User: The target is a DUF1488 domain-containing protein from Pseudomonadota: MSDETVIIHARFAANGTIAEISERPQGLNPQEWFDFLSYRSADKYQALAGGRGVFRLTRAEVEASKVDATTKAA
The starting binder is a nanobody: QVQLVESGGGMVQPGGSLRLSCAASGFTVYDYQMSWVRRAPGKGPEWVSTIFPRTPVTNYADSVKGRFTISRDNAKNTLYLQMNSLKPEDTALYYCAAYDRGLGQFHWGQGTQVTVSS

Predicted complex (target, then binder):
């Protein structure tokens, strides 16, 4: 049984801020979720064409990040 | 008080290179989302590149990807833009910007002019 990579997609707005990012936890805006992931998981980030980027994480990493990002915010 | 001062602009032939600098004071560039934005004659602002707070994560506009490199020197509190393989369409006034997440606003420098012509 293999663990699949979870892809967290980010799209940058025209001004370079984060317009959208997938699986964003309730209580965080797109910028806050991106900032947390970029701090925690910079080595998992890949920039794509068209003002987009991805984080390639395991499901466990994503869920831990959601917990940690929202717990510290709370 | 936040201040951003750009320098390093000038005239260069197509295919040439320039390195722009943005000296920052009043805040630590490492802790801020820092961007380069350019404004060509008769056009609105065009985002060029961003480096994110406290991380090596960067992003580039498609038009400059592979030719431009954003970086910072935390000891000098300075942001850089290395511009290689310059084209006439890169001619613009280049601004350094810091995104203040608390205010939801950008802080801007005055810009440095880059002119690419044969």
């Amino acid at each position: 049984m293999s663990d699949e990579t979870v892809i967290i997609h980010a799209r940058f707005a025209a001004n370079g801020t984060i317009a959208e990012i997938s699986e964003r936890p309730q209580g965080l805006n797109p910028q806050e979720w991106f900032d947390f992931l970029s701090y925690r998981s910079a080595d998992k980030y890949q920039a794509l064409a068209g003002g987009r980027g991805v984080f390639r994480l395991t499901r466990a990493e994503v869920e831990a990040s959601k917990v940690d990002a929202t717990t510290k915010a709370a | 008080q936040v201040q951003l001062v750009e320098s390093g602009g000038g005239m260069v032939q197509p295919g040439g290179s320039l390195r722009l600098s943005c000296a920052a004071s009043g805040f630590t560039v490492y802790d801020y989302q820092m961007s380069w934005v350019r404004r060509a004659p008769g056009k609105g602002p065009e985002w060029v590149s961003t480096i994110f707070p406290r991380t090596p994560v960067t992003n580039y506009a498609d038009s400059v990807k592979g030719r431009f490199t954003i970086s910072r020197d935390n000891a000098k509190n300075t942001l850089y833009l290395q511009m290689n393989s310059l084209k006439p369409e890169d001619t613009a006034l280049y601004y350094c910007a810091a995104y203040d997440r608390g205010l939801g606003q950008f802080h801007w420098g005055q810009g440095t002019q880059v002119t690419v012509s044969s």
Where does it sit on the target?

Model: Every structure here is predicted, and every verdict on binding is computed from those models, not measured. Numbering runs sequentially along each chain, without an antibody scheme.

The binder's CDR2 loop covers the target's helical Phe34, Ser38, Tyr39 and Ala42, along with nearby Phe12, Ile18 and Tyr45. CDR3 meets target Asn15, Thr17, Gln31 and Asp35, while CDR1 and the framework add further contacts. Each mutant is compared with the parent, meaning the best design so far.

User: Could Phe52→Arg with Phe106→Tyr weaken the interaction with the target?

Model: Yes, the pair is predicted to weaken it. In the parent, Phe52 of CDR2 rests against target Phe12, Ile18 and Phe34, and Phe106 of CDR3 against target Asn15 and Thr17. The mutant cannot be placed reliably. A charge probably suits that first, hydrophobic patch poorly, but either substitution could be responsible.

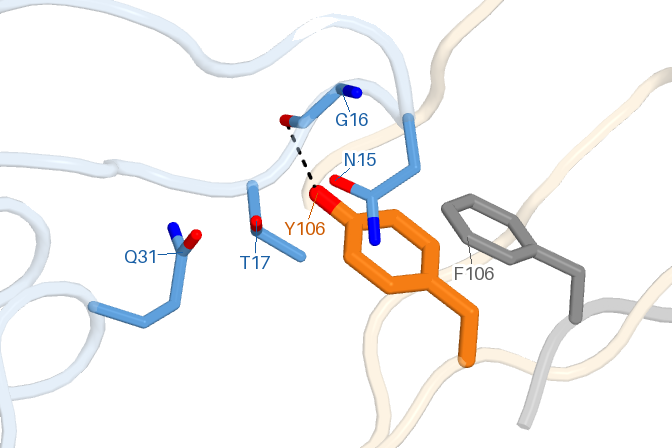
Phe106→Tyr near target Asn15 and Thr17, with the old side chain gray, the new one orange and target residues blue. In every panel, a dashed line is a polar contact in that particular model; some don't hold up in repeat predictions, and the text doesn't count them.

User: Does Val57→Ala make this a better binder?

Model: No, a worse one, by prediction. Val57 in CDR2 nestles among target Phe34, Ser38, Ala42 and Tyr45. The mutant's position is uncertain, but alanine has two fewer carbons and plausibly leaves this niche underfilled.

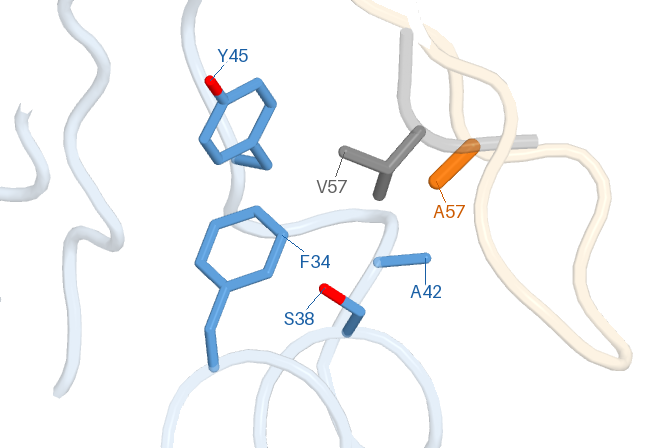
Val57→Ala among target Phe34, Ser38, Ala42 and Tyr45.

User: Explain what Thr50→Ser with Phe52→Ile does to binding.

Model: It is expected to impair binding. Binder Thr50 only grazes target Gly16, whereas binder Phe52 lies on the hydrophobic patch. No dependable arrangement emerges for the mutant. Isoleucine may be a poor stand-in for a flat ring, though its effect cannot be separated from the serine's.

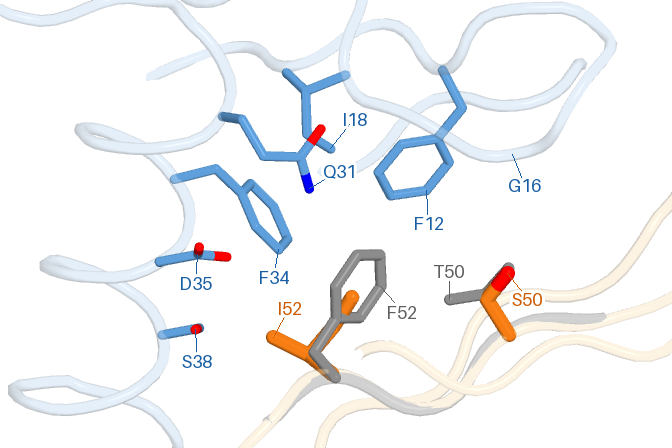
Thr50→Ser and Phe52→Ile, overlaid on the parent's pose, near target Phe12, Gly16, Ile18 and Phe34.

User: What's the effect of Arg54→Gln with Arg101→Lys?

Model: Positive, and strongly so in the prediction. In CDR2, Gln54 lies against target Tyr39 just as arginine does. In CDR3, Lys101 keeps the salt bridge to target Asp35, without the arginine's packing against target Gln31. These contacts do not explain so large a gain, and neither substitution can take the credit alone. This mutant becomes the parent.

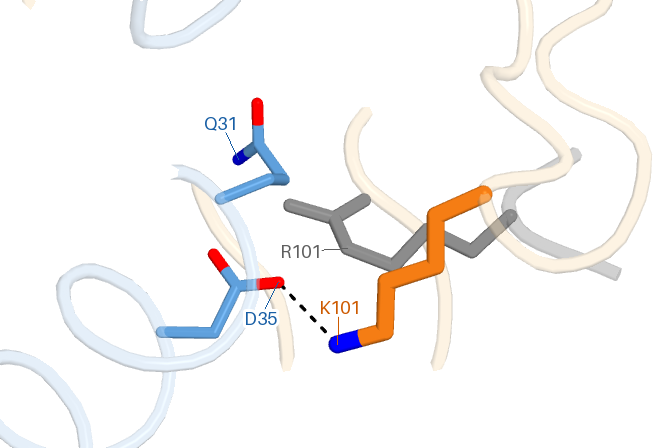
Arg101→Lys beside target Gln31 and Asp35.

User: Briefly: Gln54→Tyr with Lys101→Arg, and binding?

Model: Predicted binding falls sharply. The parent's Gln54 touches target Tyr39 and its Lys101 pairs with target Asp35, but the mutant's contacts are uncertain. Arginine makes that same salt bridge in the starting design, so charge alone is an unlikely explanation.

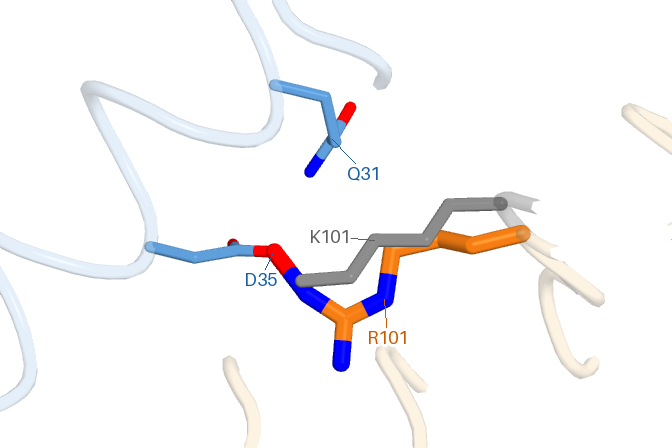
Lys101→Arg beside target Gln31 and Asp35.

User: Could Gln54→Tyr with Leu103→Ile weaken the interaction?

Model: Yes, it is predicted to weaken it greatly, leaving no trustworthy pose. Leu103 in CDR3 has no consistent target contact, so suspicion falls on placing a bulky ring beside target Tyr39. Still, isoleucine could alter the shape of CDR3.

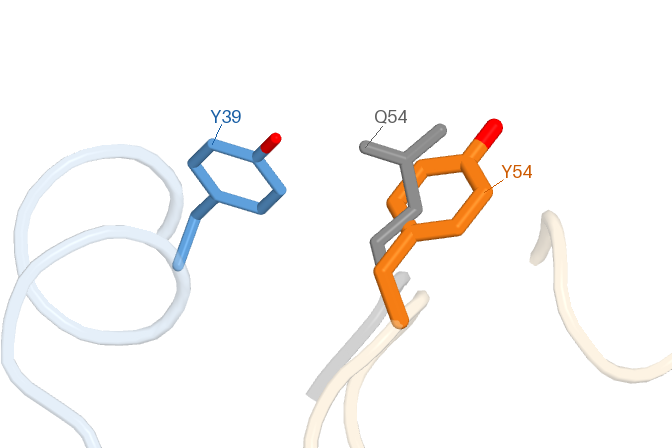
Gln54→Tyr beside target Tyr39.

User: Does Pro53→Arg with Val57→Trp make a better binder?

Model: No, a far worse one in the models. The parent's Pro53 leans on target Asp35, and its Val57 fills the niche by target Phe34 and Tyr45. The new contacts are unresolved. Tryptophan may overfill the niche, and losing proline may loosen CDR2.

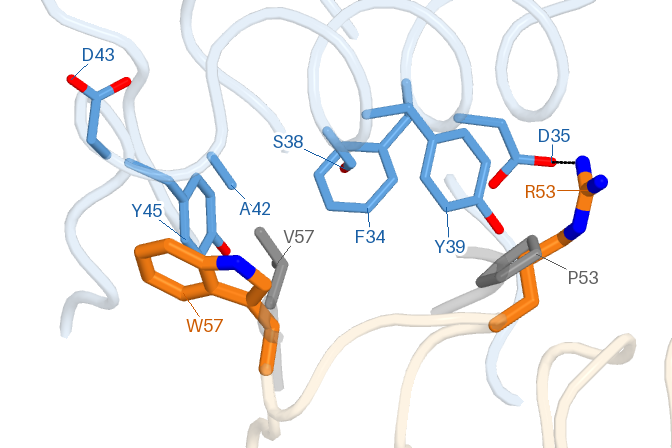
Pro53→Arg and Val57→Trp near target Phe34, Asp35, Ser38 and Tyr45.

User: Explain what Phe106→Val does to binding.

Model: It severely impairs predicted binding. The binder's Phe106 ring lies across target Asn15 and Thr17, in a loop. The mutant has no reliable placement, but a short, branched valine probably cannot cover the same surface.

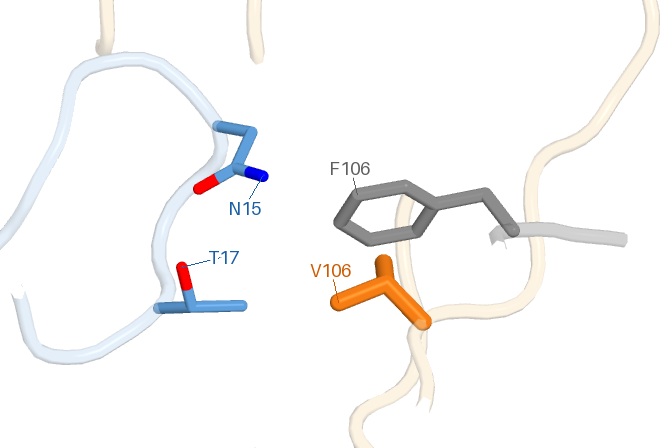
Phe106→Val beside target Asn15 and Thr17.

User: What's the effect of Pro53→Arg with Asn59→Leu?

Model: Negative, by a wide computed margin. Besides removing the proline next to target Asp35, this replaces CDR2's Asn59, which in the parent touches target Phe12 and hydrogen-bonds to target Tyr45. Leucine's side chain cannot make that bond, though with two changes and an uncertain pose the cause stays open.

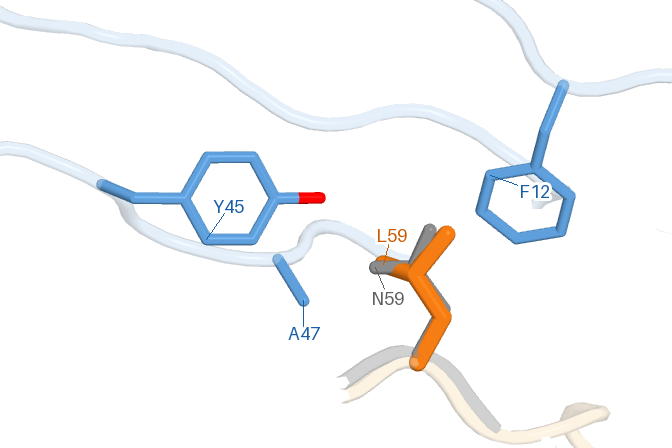
Asn59→Leu, overlaid on the parent's pose, near target Phe12, Tyr45 and Ala47.

User: Briefly: Asn59→Phe and binding?

Model: It is predicted to impair it heavily. A ring might seem suited to target Phe12 and Tyr45, yet no convincing complex results. Since this substitution stands alone, it suggests the position needs asparagine's compact size, its hydrogen bond, or both.

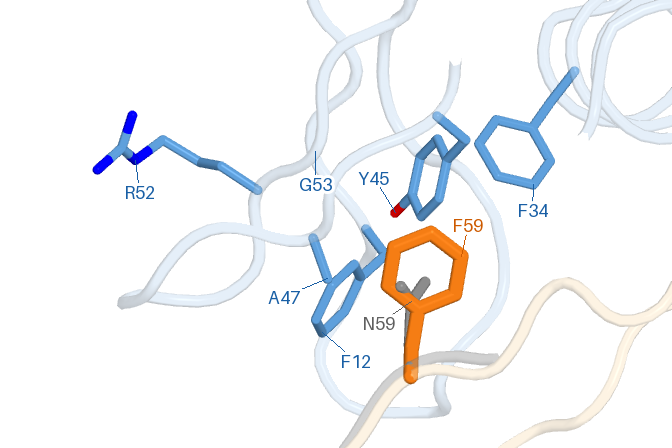
Asn59→Phe, overlaid on the parent's pose, near target Phe12, Phe34 and Tyr45.

User: Could Pro53→His with Val57→Leu weaken the interaction?

Model: Yes, a large loss is expected, and the models cannot say where the mutant sits. Leucine stays hydrophobic but is longer than valine and may crowd target Phe34 or Ala42. Replacing the rigid proline against target Asp35 could equally be to blame.

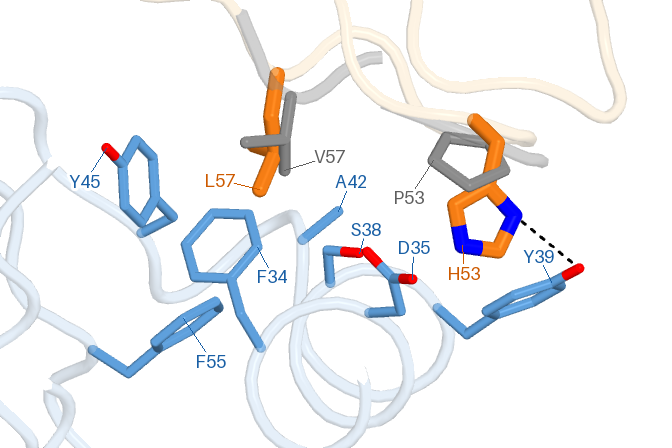
Pro53→His and Val57→Leu near target Phe34, Asp35, Ala42 and Tyr45.

User: Does Phe52→Leu with Asn59→Arg make a better binder?

Model: No, it is modelled as much worse. In this parent, Phe52 contacts target Ile18 and Phe34, while Asn59 contacts target Phe12 and Tyr45. The mutant's pose is doubtful. Losing a ring and adding a long, charged side chain could each disturb this largely nonpolar surface.

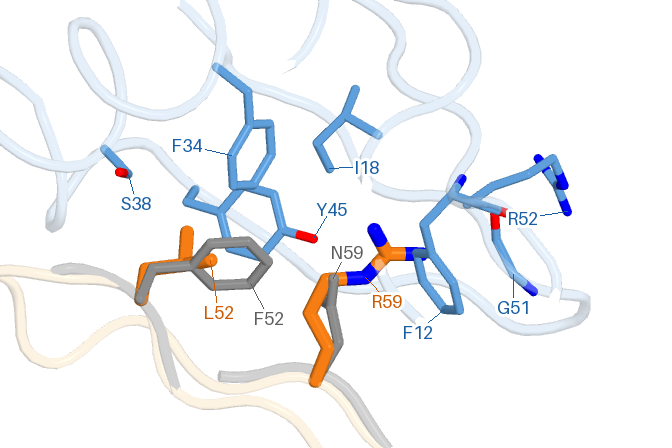
Phe52→Leu and Asn59→Arg, overlaid on the parent's pose, near target Phe12, Ile18, Phe34 and Tyr45.

User: Explain what Thr55→Ser does to binding.

Model: It greatly enhances predicted binding. At this CDR2 position, both threonine and serine touch target Ser38 and hydrogen-bond to its backbone, so the contacts do not account for the gain. Serine keeps the hydroxyl and drops a methyl group, which may let the loop settle more comfortably against the helix. This mutant becomes the parent, carrying Gln54, Ser55 and Lys101.

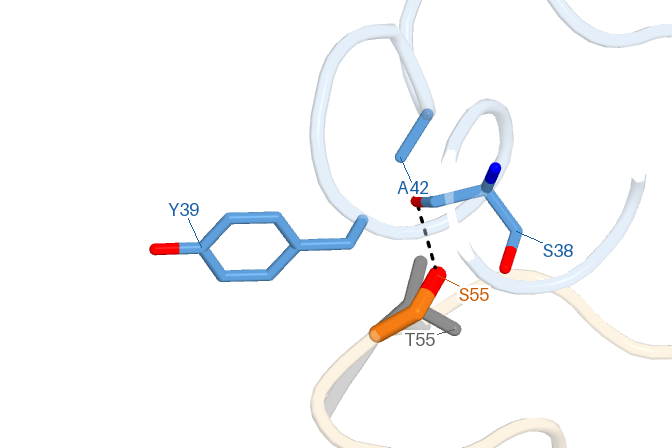
Thr55→Ser beside target Ser38, Tyr39 and Ala42.

User: What's the effect of Gln54→Asp with Asn59→Asp?

Model: Negative, with a steep predicted drop and no settled pose. The parent presents neutral amides to target Tyr39, Phe12 and Tyr45. Carboxylates are harder to strip of water, which may penalize either substitution against these aromatic residues.

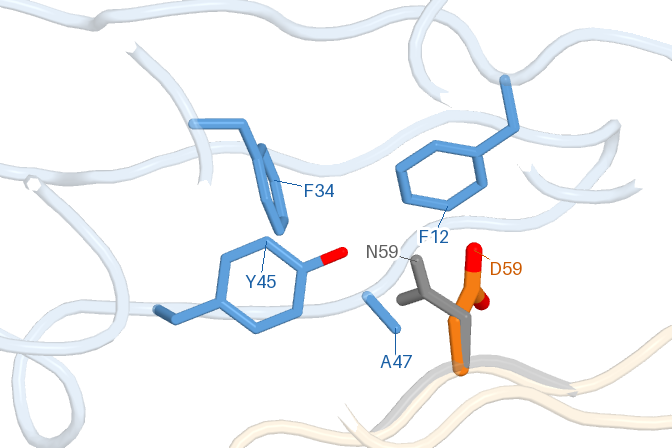
Asn59→Asp, overlaid on the parent's pose, near target Phe12, Phe34 and Tyr45.

User: Briefly: Phe52→Pro with Thr58→Arg, and binding?

Model: The pair badly impairs modelled binding. Binder Pro52 still touches target Phe34 but trades target Ile18 for Ser38. Binder Arg58, like the threonine, only brushes target Tyr45 and Ala47. Elsewhere, binder Asn59 gains packing against target Tyr45, while binder Val57 loses target Phe34. Poorer coverage of the hydrophobic patch is a plausible cause, though neither substitution is isolated.

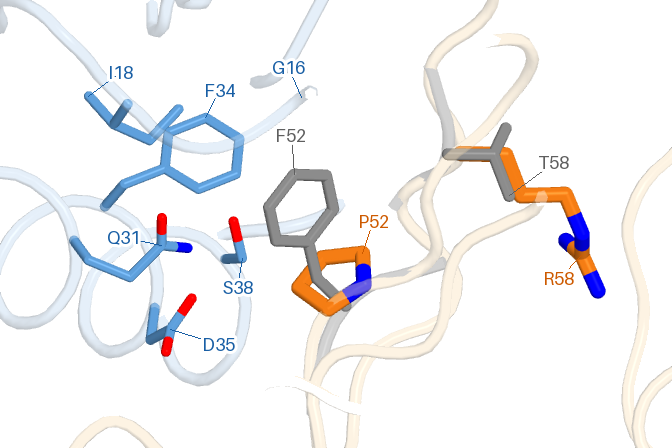
Phe52→Pro and Thr58→Arg, with target Ile18, Phe34 and Ser38.

User: Could Pro53→Glu weaken the interaction?

Model: Yes, it is expected to weaken it considerably. Binder Pro53 lies against target Asp35, and the glutamate's contacts cannot be assigned. Like charges may repel, but mutants carrying arginine or histidine here also fare poorly, albeit alongside other changes. Loss of proline's compact, rigid shape would fit them all.

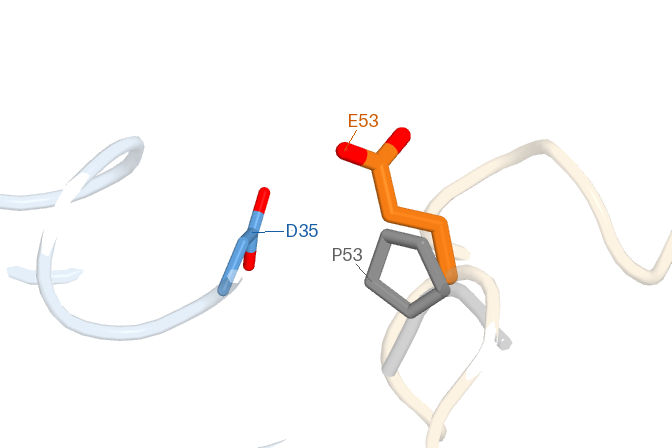
Pro53→Glu, overlaid on the parent's pose, beside target Asp35.

User: Does Phe106→Tyr on its own make a better binder?

Model: No, a far worse one, as computed. Tyrosine gains a hydrogen bond to the backbone of target Asn15 but gives up phenylalanine's packing against target Asn15 and Thr17. Binder Tyr99 and Lys101, which both touch target Gln31 in this parent, lose that contact too. Accommodating the hydroxyl may shift CDR3 at a cost greater than the new bond repays.

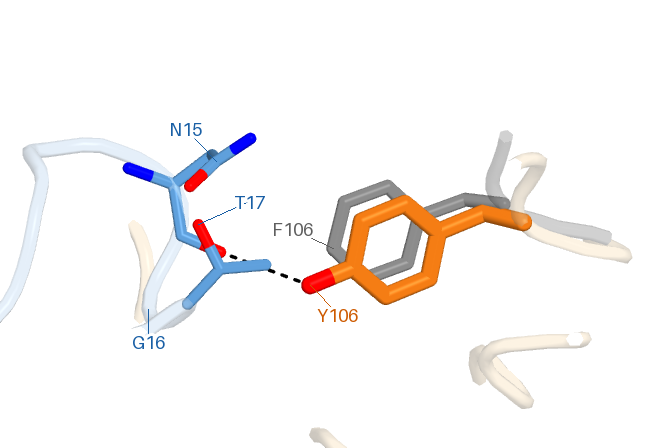
Phe106→Tyr beside target Asn15, Gly16 and Thr17.

User: Explain what Phe52→Leu with Ser55→Asn does to binding.

Model: It strongly impairs predicted binding, and the complex is poorly defined. The binder loses both the ring facing target Ile18 and Phe34 and the small hydroxyl side chain beside target Ser38. Leucine may cover too little, or asparagine may take up too much room.

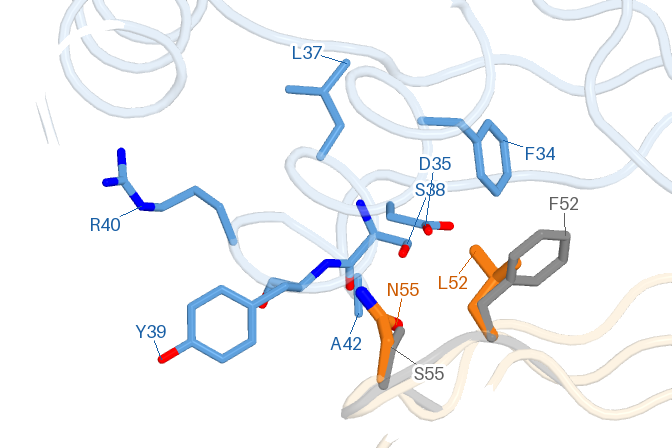
Phe52→Leu and Ser55→Asn, overlaid on the parent's pose, near target Phe34, Ser38 and Tyr39.

User: What's the effect of Gln33→Tyr with Gln54→Gly?

Model: Negative, and the predicted loss is large. In the parent, Gln33 of CDR1 hydrogen-bonds to target Gln31, and Gln54 rests on target Tyr39. Tyrosine may disrupt that bond, while glycine removes a side chain and adds flexibility. Without a credible pose, both remain inferences.

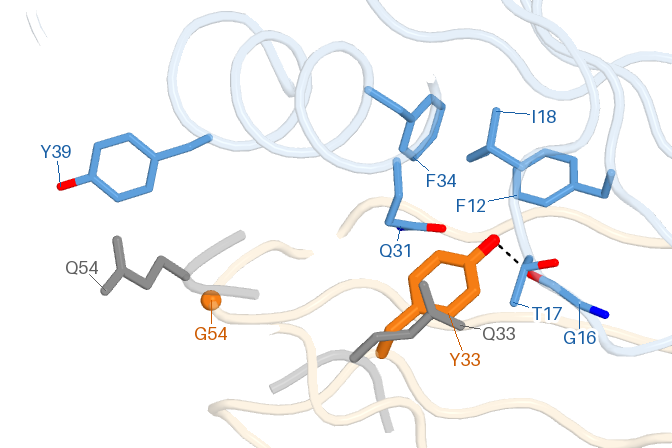
Gln33→Tyr and Gln54→Gly, with target Gln31, Phe34 and Tyr39.

User: Which design comes out best overall?

Model: The one with Arg54→Gln, Thr55→Ser and Arg101→Lys. It is predicted to bind far better than the starting design, and its interface is modelled with confidence.

Its sequence is: QVQLVESGGGMVQPGGSLRLSCAASGFTVYDYQMSWVRRAPGKGPEWVSTIFPQSPVTNYADSVKGRFTISRDNAKNTLYLQMNSLKPEDTALYYCAAYDKGLGQFHWGQGTQVTVSS

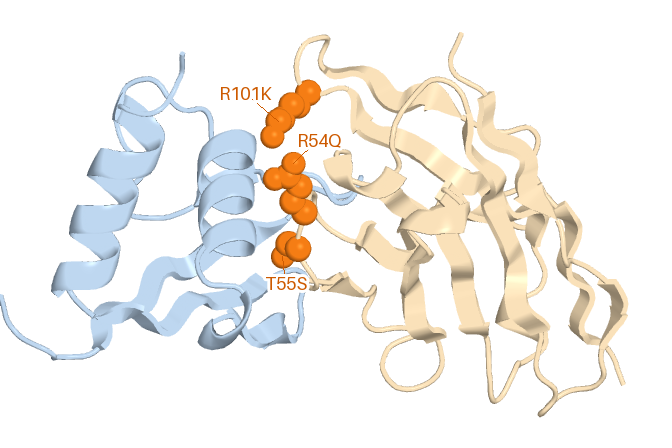
The whole final complex, with the target pale blue, the binder pale orange and side chains that differ from the start as orange spheres.

User: What does this target want from a binder?

Model: The predictions favor a closely fitted CDR2. That means Phe52 against target Ile18 and Phe34, a rigid Pro53 against target Asp35, and a medium-sized, hydrophobic Val57 among target Phe34, Ser38, Ala42 and Tyr45. Neutral polar side chains complete the loop: Gln54 on target Tyr39, a small Ser55 bonding to the backbone of target Ser38, and Asn59 bonding to target Tyr45.

In CDR3, they favor a positive Lys101 opposite target Asp35 and the plain ring of Phe106 over target Asn15 and Thr17. The preferences at binder positions 52, 54 and 101 rest only on paired substitutions, as does the case for binder Gln33 bonding to target Gln31. Binder Tyr99 and the framework's Trp47, Asp62 and Lys65 also make contacts, but are untested.

The models argue against shrinking or enlarging binder Val57, replacing either interface phenylalanine or Pro53, and putting hydrophobic or charged groups at binder position 59. They favor modest trimming of side chains that preserves the existing hydrogen bonds and salt bridge.